# Fitting a helical minibinder to acyl carrier protein

The site on this Bacillota acyl carrier protein posed a problem of mixed chemistry: exposed hydrophobic side chains lay among acidic ones. Covering a greasy surface releases ordered water, but burying a carboxylate is costly unless a polar partner replaces the water it loses.

Target sequence: MTTFERVKNIIVDSLSCDADQVTLEANLKEDLDADSLEAVELIMAIEDEFGIEIPDEVSTTISTVQQIVDYIDQNA

Starting 72-residue minibinder: DSEEEEVRRKIERLIRRFIFLVAHLRNVFRAYKRSGGHPDAREFMRRLKRILSLMDRLLNRLERILAEAEAQ

Predicted structure:
């Protein structure tokens, strides 16, 4: 599975949103309705899946699915 | 050394996330008080369970980090 497909599965599970809503361009807050608590939950799920650590400075700047995928590809 | 500093950074990050969750727990409690003790029970329990689950996951991560540090 691609990085995007793995991230998409995590987002669908964590946010309980429709798979069709999860595109690379999707904004976590604006398009997928993530609140600050859900954002932390998603970041932790990403860290566990990919065996990486996302610093808080980075996680607070992430707004789109693409940015998550890019971080993973550069750090995992 | 850089290995010890890395472990310290990991621990500090987890502590900050835990403090963030405590702030959310306080907000749930404030909402309960504002309702006069009559919150929407399903929403109250849902929020509480979610926060506690995340706290448990943070504690499990901390235990793993400490166990790895001890093994080295």
């Amino acid at each position: 599975m691609t990085t995007f497909e793995r991230v998409k599965n995590i987002i669908v599970d964590s946010l309980s949103c429709d798979a069709d809503q999860v595109t690379l361009e999707a904004n976590l807050k604006e398009d997928l309705d993530a609140d600050s608590l859900e954002a932390v939950e998603l970041i932790m799920a990403i860290e566990d899946e990919f065996g990486i650590e996302i610093p808080d400075e980075v996680s607070t700047t992430i707004s789109t699915v693409q940015q998550i995928v890019d971080y993973i590809d550069q750090n995992a | 050394d850089s290995e010890e500093e890395e472990v310290r950074r990991k621990i500090e990050r987890l502590i900050r996330r835990f403090i963030f969750l405590v702030a959310h727990l306080r907000n749930v409690f404030r909402a309960y008080k504002r309702s006069g003790g009559h919150p929407d029970a399903r929403e109250f329990m849902r929020r509480l369970k979610r926060i506690l689950s995340l706290m448990d996951r943070l504690l499990n991560r901390l235990e793993r980090i400490l166990a790895e540090a001890e093994a080295q």

The binder's two helices lay across target Leu37, Val40 and Met44, with target Glu41, Glu47, Asp48, Glu53 and Asp56 nearby. All structures and binding effects were computed with a model, not measured. Each mutant was built on the best design so far, called the template, and compared with it. Mutations always refer to the binder.

## R13F/R50W

Arg13 formed a salt bridge with target Glu53, while Arg50 paired with target Glu38 and Glu41 and hydrogen-bonded to the Ser14 backbone. R13F/R50W yielded a binder predicted to grip less firmly than the template.

Phe13 lay against target Ile54, Pro55 and Asp56, and Trp50 against target Leu37, Glu38 and Glu41, hydrogen-bonding to the last. This packing apparently could not repay the lost salt bridges, which included that of binder Lys10.

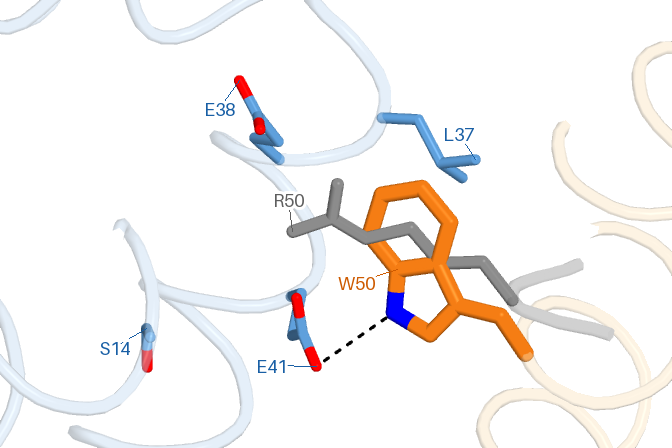
R50W is shown with the old side chain gray, the new one orange, and target Ser14, Leu37, Glu38 and Glu41 blue. Here and below, any dashes link polar atoms that lie close in one sampled model; the text follows the consensus of the predictions, so the two can differ.

## K10R

Lys10 rested against target Glu53 in a salt bridge. Per the model, K10R probably enhanced recognition, and the mutant became the template.

Arg10 made the same contacts, so these did not explain the gain. Its broad guanidinium group may have met the carboxylate with better geometry.

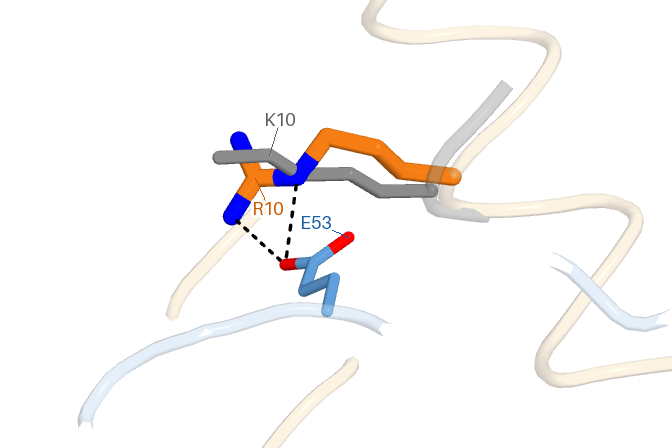
K10R is shown beside target Glu53.

## R13S/R17V/H24L/R57M

Arg13 paired with target Glu53 and Arg57 with target Asp48. Arg17 held target Glu47, Asp56 and the Ile54 backbone, while His24 touched target Ser36 and Leu37. The binder carrying R13S/R17V/H24L/R57M fell far below the template in predicted binding.

The model could not place it reliably. Removing three arginines that faced acids was a plausible cause, although no single mutation could be blamed.

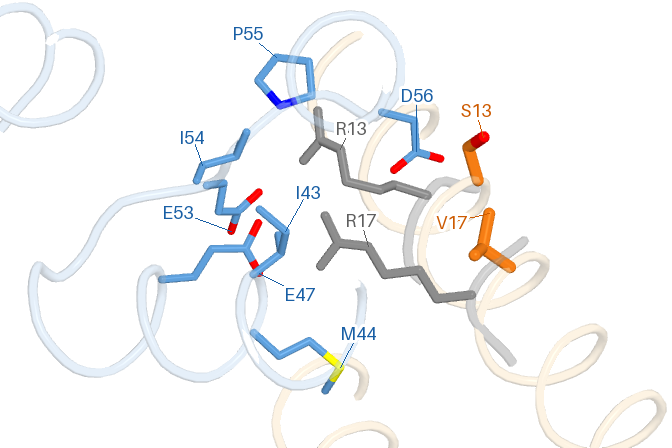
R17V and R13S are overlaid on the template's pose near target Glu47, Glu53, Ile54 and Asp56.

## R17T/R57K/N60A

Arg17 bridged target Glu47 and Asp56, Arg57 paired with target Asp48, and Asn60 had no steady partner. R17T/R57K/N60A gave a weaker computed grip than the template's.

Thr17 only grazed target Val40, Lys57 lay on target Met44, and Ala60 remained free. Binder Arg9 and Arg13 gained salt bridges, but binder Glu6 approached the like charge of target Glu53. Threonine, short and neutral, probably could not replace the Arg17 network.

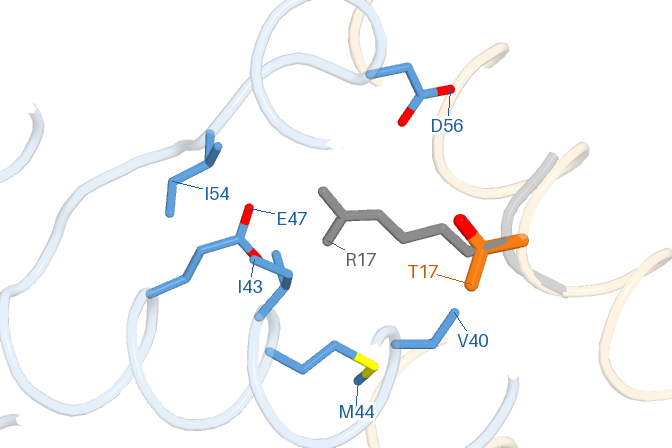
R17T is shown with target Val40, Glu47, Ile54 and Asp56.

## I11V/R57K/L62M

Of the residues replaced in I11V/R57K/L62M, only Arg57 steadily touched the target, at Asp48. The model indicated that recognition probably improved, and all three mutations entered the template.

Lys57 merely brushed target Met44, while Val11 and Met62 stayed off the interface. The contacts left the gain unexplained, but suggested that the salt bridge from position 57 was dispensable.

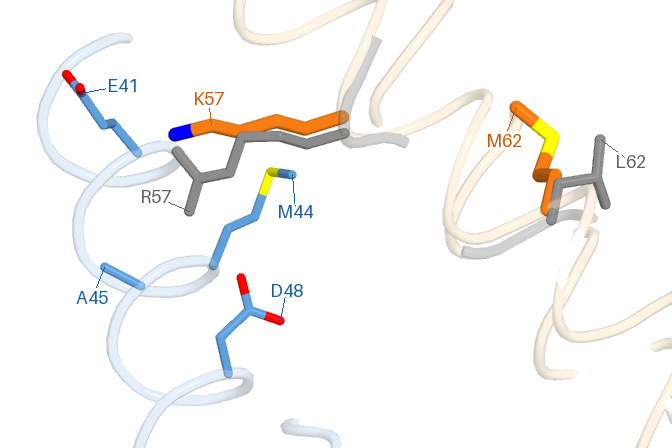
R57K and L62M are shown with target Glu41, Met44, Ala45 and Asp48.

## E70A

Glu70, near the end of the binder's second helix, had no lasting target contact. The E70A mutant roughly matched the template in predicted binding and was not kept.

Ala70 also found no partner. The charge removed was probably too far from the acidic site to matter.

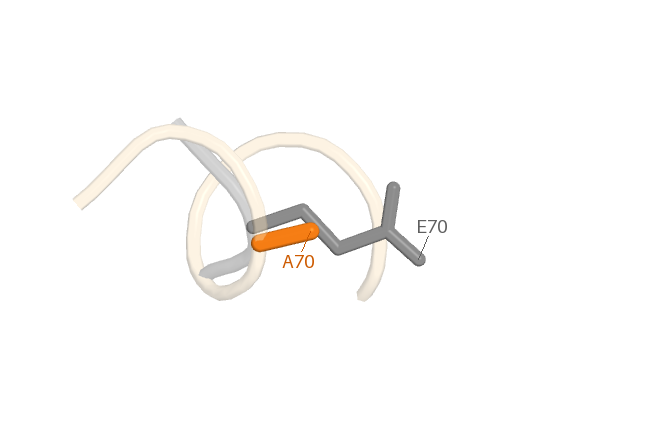
E70A is shown with no target residue close enough to draw.

## R13S/H24L/E43K/R47Y

Arg13 paired with target Glu53 and leaned on Pro55, while His24 hydrogen-bonded to target Ser36 and touched Leu37. Glu43 had no steady partner, and Arg47 skimmed target Asp35 and Leu37. R13S/H24L/E43K/R47Y produced a binder expected to grip more firmly, which became the template.

Leu24, Tyr47 and binder Arg50 now gathered around target Leu37, and binder Leu54 reached target Val40. Ser13 hydrogen-bonded to target Asp56, which lost its bridge to binder Arg17. Better burial of Leu37 may have helped, though no mutation was isolated. The result also pointed to R17V or R57M in the earlier quadruple mutant's decline.

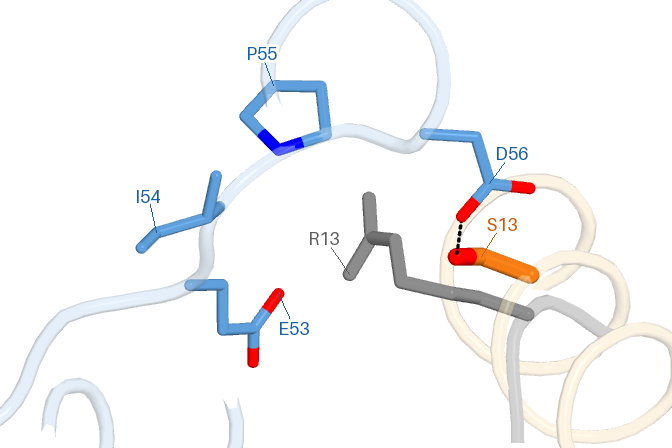
R13S is shown with target Glu53, Ile54, Pro55 and Asp56.

## R50Y

Arg50 lay against target Leu37 and formed a salt bridge with target Glu41. According to the model, R50Y probably impaired recognition severely.

Tyr50 still touched both residues but offered Glu41 only a neutral hydrogen bond. As with tryptophan earlier, an aromatic ring seemed a poor substitute for positive charge here.

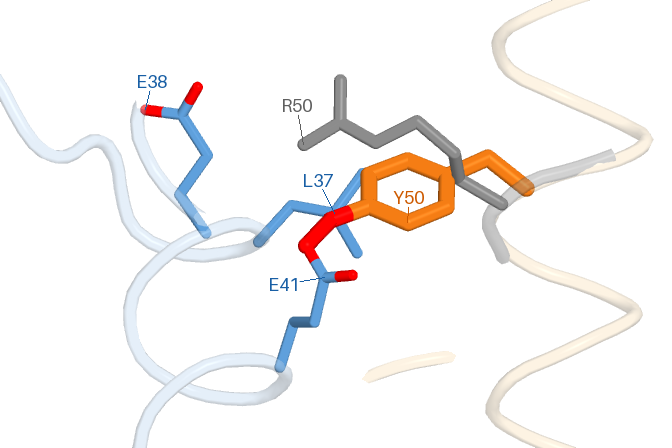
R50Y is shown with target Leu37, Glu38 and Glu41.

## L24F/L54F

Leu24 covered target Leu37, and Leu54 sat against target Val40 and Glu41. With L24F/L54F, the binder greatly underperformed the template in modelled binding.

No dependable bound arrangement emerged. Both positions remained hydrophobic, so one or both rings were probably too bulky for the space the leucines had filled.

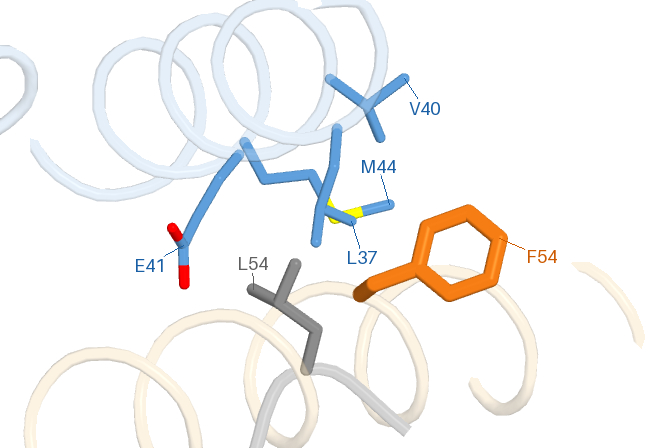
L54F is shown with target Leu37, Val40, Glu41 and Met44.

## R10L/R61D

Arg10 paired with target Glu53. Arg61 bridged target Glu47 and Asp48, and also lay on target Met44 while hydrogen-bonding to its backbone. R10L/R61D left a binder predicted to hold far less firmly.

Its position on the target was uncertain. Both mutations removed partners for acids, and Asp61 would presumably have repelled the two carboxylates that arginine had attracted.

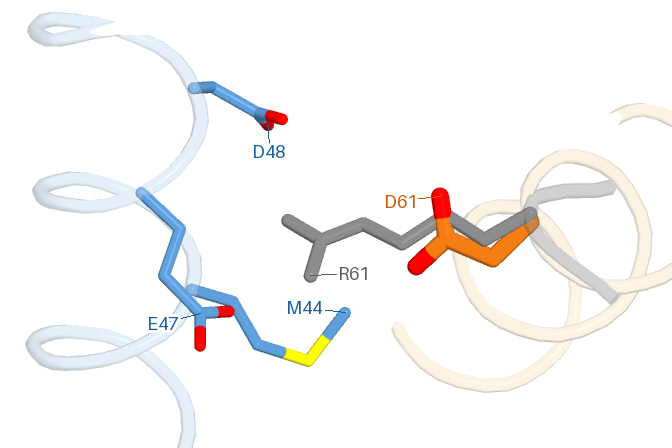
R61D is overlaid on the template's pose beside target Met44, Glu47 and Asp48.

## F20I/R50N/R61W

Phe20 covered target Ser36 and Val40, Arg50 engaged target Leu37 and Glu41, and Arg61 held target Met44, Glu47 and Asp48. Per the model, F20I/R50N/R61W probably did great harm to recognition.

The complex could not be modelled with confidence. Losing two more charged anchors was a likely reason, but could not be separated from losing the ring at position 20.

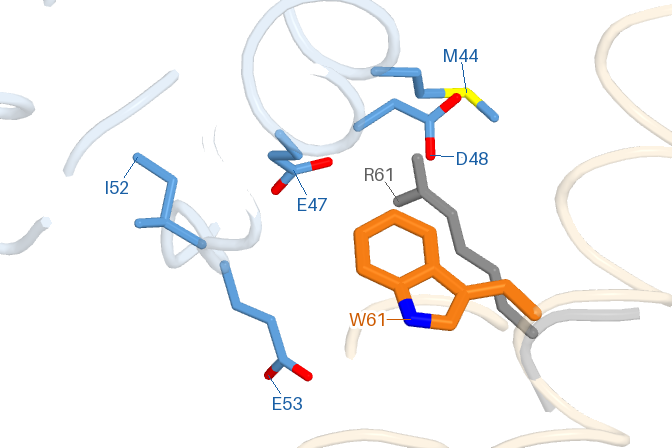
R61W is shown with target Met44, Glu47, Asp48, Ile52 and Glu53.

## F20Y

F20Y added a hydroxyl to the ring that rested on target Ser36 and Val40. This mutant outperformed the template in predicted binding and replaced it.

Tyr20 kept only the Val40 contact. Binder Arg16 gained packing against target Asp56 and a salt bridge with target Glu57, while binder Ser13 moved its hydrogen bond to the Asp56 backbone. The benefit may therefore have been indirect, through a small shift of the first helix.

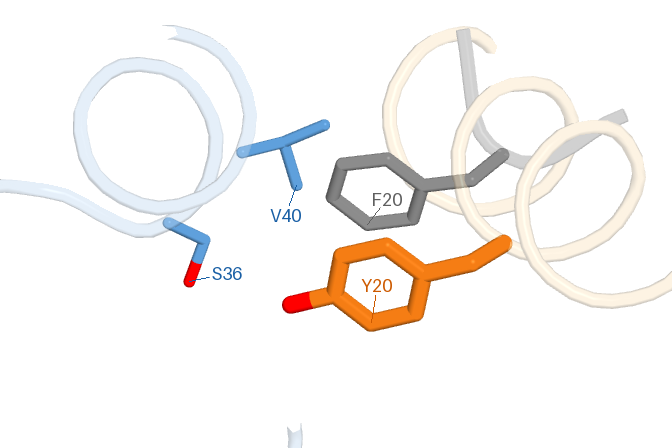
F20Y is shown with target Ser36 and Val40.

## L21F/L58I

Leu21 sat against target Val40, and Leu58 against target Met44. L21F/L58I yielded a much weaker computed grip than the template's.

Phe21 reached target Leu37 as well as Val40, but Ile58 scarcely met Met44, and the contacts gained with Tyr20 disappeared. The larger ring, isoleucine's branching near the backbone, or both may have changed how the helices sat.

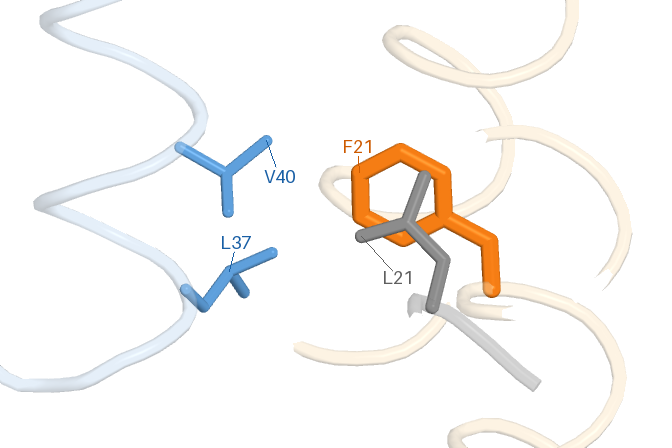
L21F is shown with target Leu37 and Val40.

## R10H/L21V

Arg10 formed a salt bridge with target Glu53, and Leu21 touched target Val40. The model suggested that R10H/L21V sharply reduced recognition.

It offered no reliable placement. Histidine, being mostly neutral, would probably pair poorly with Glu53, while valine may have been too short to reach Val40.

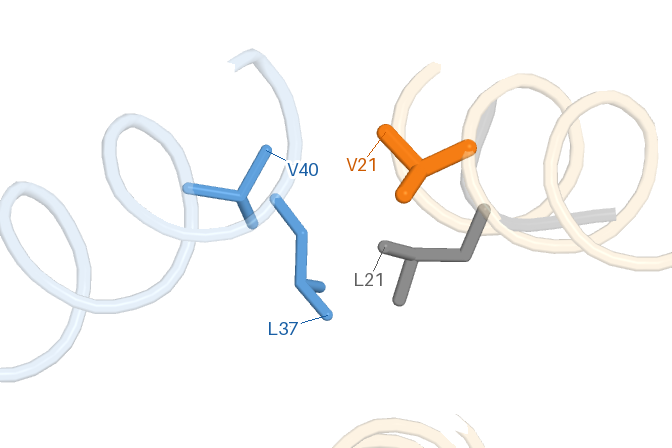
L21V is overlaid on the template's pose near target Leu37 and Val40.

## V28A/M55Q

Neither Val28, in the binder's first helix, nor Met55, in its second, steadily touched the target. The V28A/M55Q mutant surpassed the template in predicted binding, and both mutations were carried forward.

Ala28 and Gln55 also lacked target partners, so contacts offered no explanation. A change in how the two helices fitted together was one possibility.

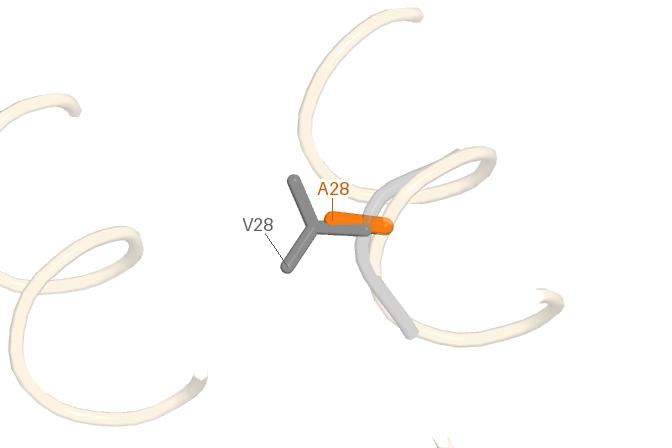
V28A is shown with no target residue near enough to draw.

## R61F

Arg61 formed salt bridges with target Glu47 and Asp48 and a hydrogen bond to the target's Met44 backbone. R61F gave a binder expected to grip far less firmly.

No trustworthy complex resulted. Phenylalanine can supply none of those polar bonds, and this single mutation supported the inference that losing Arg61 had also hurt the aspartate and tryptophan mutants.

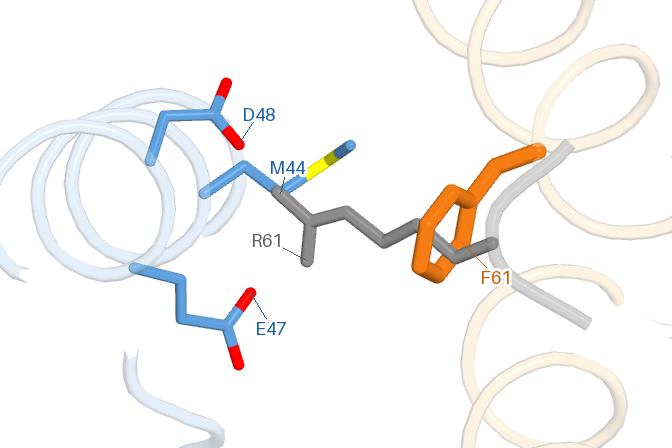
R61F is shown with target Met44, Glu47 and Asp48.

## L21A/I65K

Leu21 rested on target Val40, while Ile65 only grazed target Glu53. In the model, L21A/I65K probably weakened recognition greatly.

Ala21 lost touch with the target, and binder Arg16 lost its bridge to target Glu57. Lys65 paired with target Glu53, and binder Arg10 and Arg50 gained salt bridges too. The extra charge pairs apparently could not offset the missing hydrophobic contact, although neither mutation was tested alone.

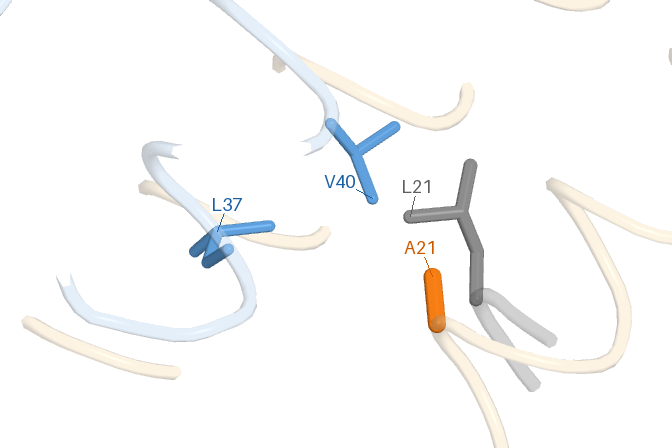
L21A is shown with target Leu37 and Val40.

## R10Q/R16M/L58E

Arg10 paired with target Glu53, Arg16 bridged target Asp56 and Glu57, and Leu58 covered target Met44. Carrying R10Q/R16M/L58E, the binder fell far short of the template in computed binding.

Its bound position could not be established. The mutations removed two positive charges and put a carboxylate opposite methionine, any of which could have contributed.

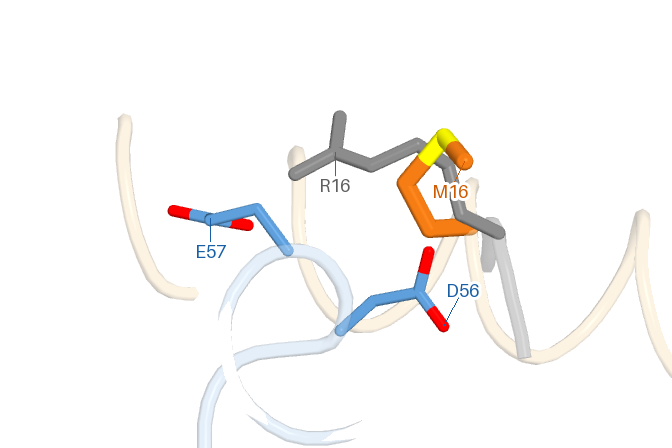
R16M is overlaid on the template's pose beside target Asp56 and Glu57.

## The resulting design and what the target wanted

The best design was the template that emerged from V28A/M55Q. It carried K10R/I11V/R13S/F20Y/H24L/V28A/E43K/R47Y/M55Q/R57K/L62M, had a confidently modelled interface, and was predicted to bind far better than the starting binder.

Final sequence: DSEEEEVRRRVESLIRRFIYLVALLRNAFRAYKRSGGHPDARKFMRYLKRILSLQDKLLNRMERILAEAEAQ

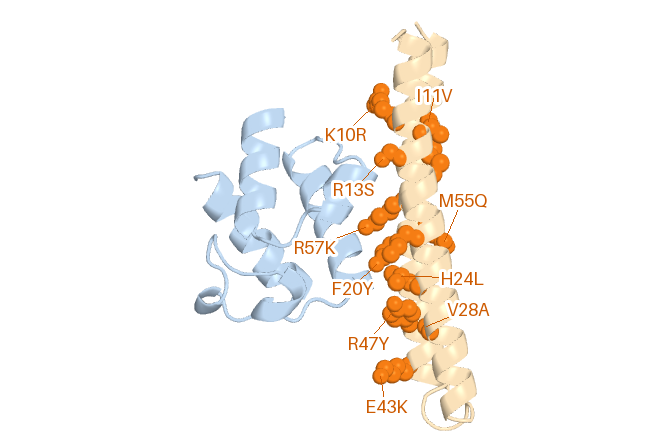
The final complex is shown with the target pale blue, the binder pale orange, and side chains that differ from the start as orange spheres.

The predictions favored a closely fitted hydrophobic centre. Binder Leu24, Tyr47 and Ile51 surrounded target Leu37, while binder Tyr20, Leu21, Leu54 and Leu58 covered target Val40 and Met44. Tyrosine was preferred to phenylalanine at position 20, and every mutant that replaced one of these leucines fared far worse, though each carried more than one mutation.

Around that centre, they favored arginines facing the target's acids: Arg10 for Glu53, Arg16 for Asp56 and Glu57, Arg17 for Glu47, Arg50 for Glu41, and Arg61 for Glu47 and Asp48. Single mutations supported this most directly at positions 10, 50 and 61. Placement seemed to matter more than total charge, since improved mutants gave up arginines at 13, 47 and 57. The predictions argued against trading the anchoring arginines for aromatic, short or acidic residues, resizing the central leucines, or relying on extra salt bridges to replace hydrophobic packing.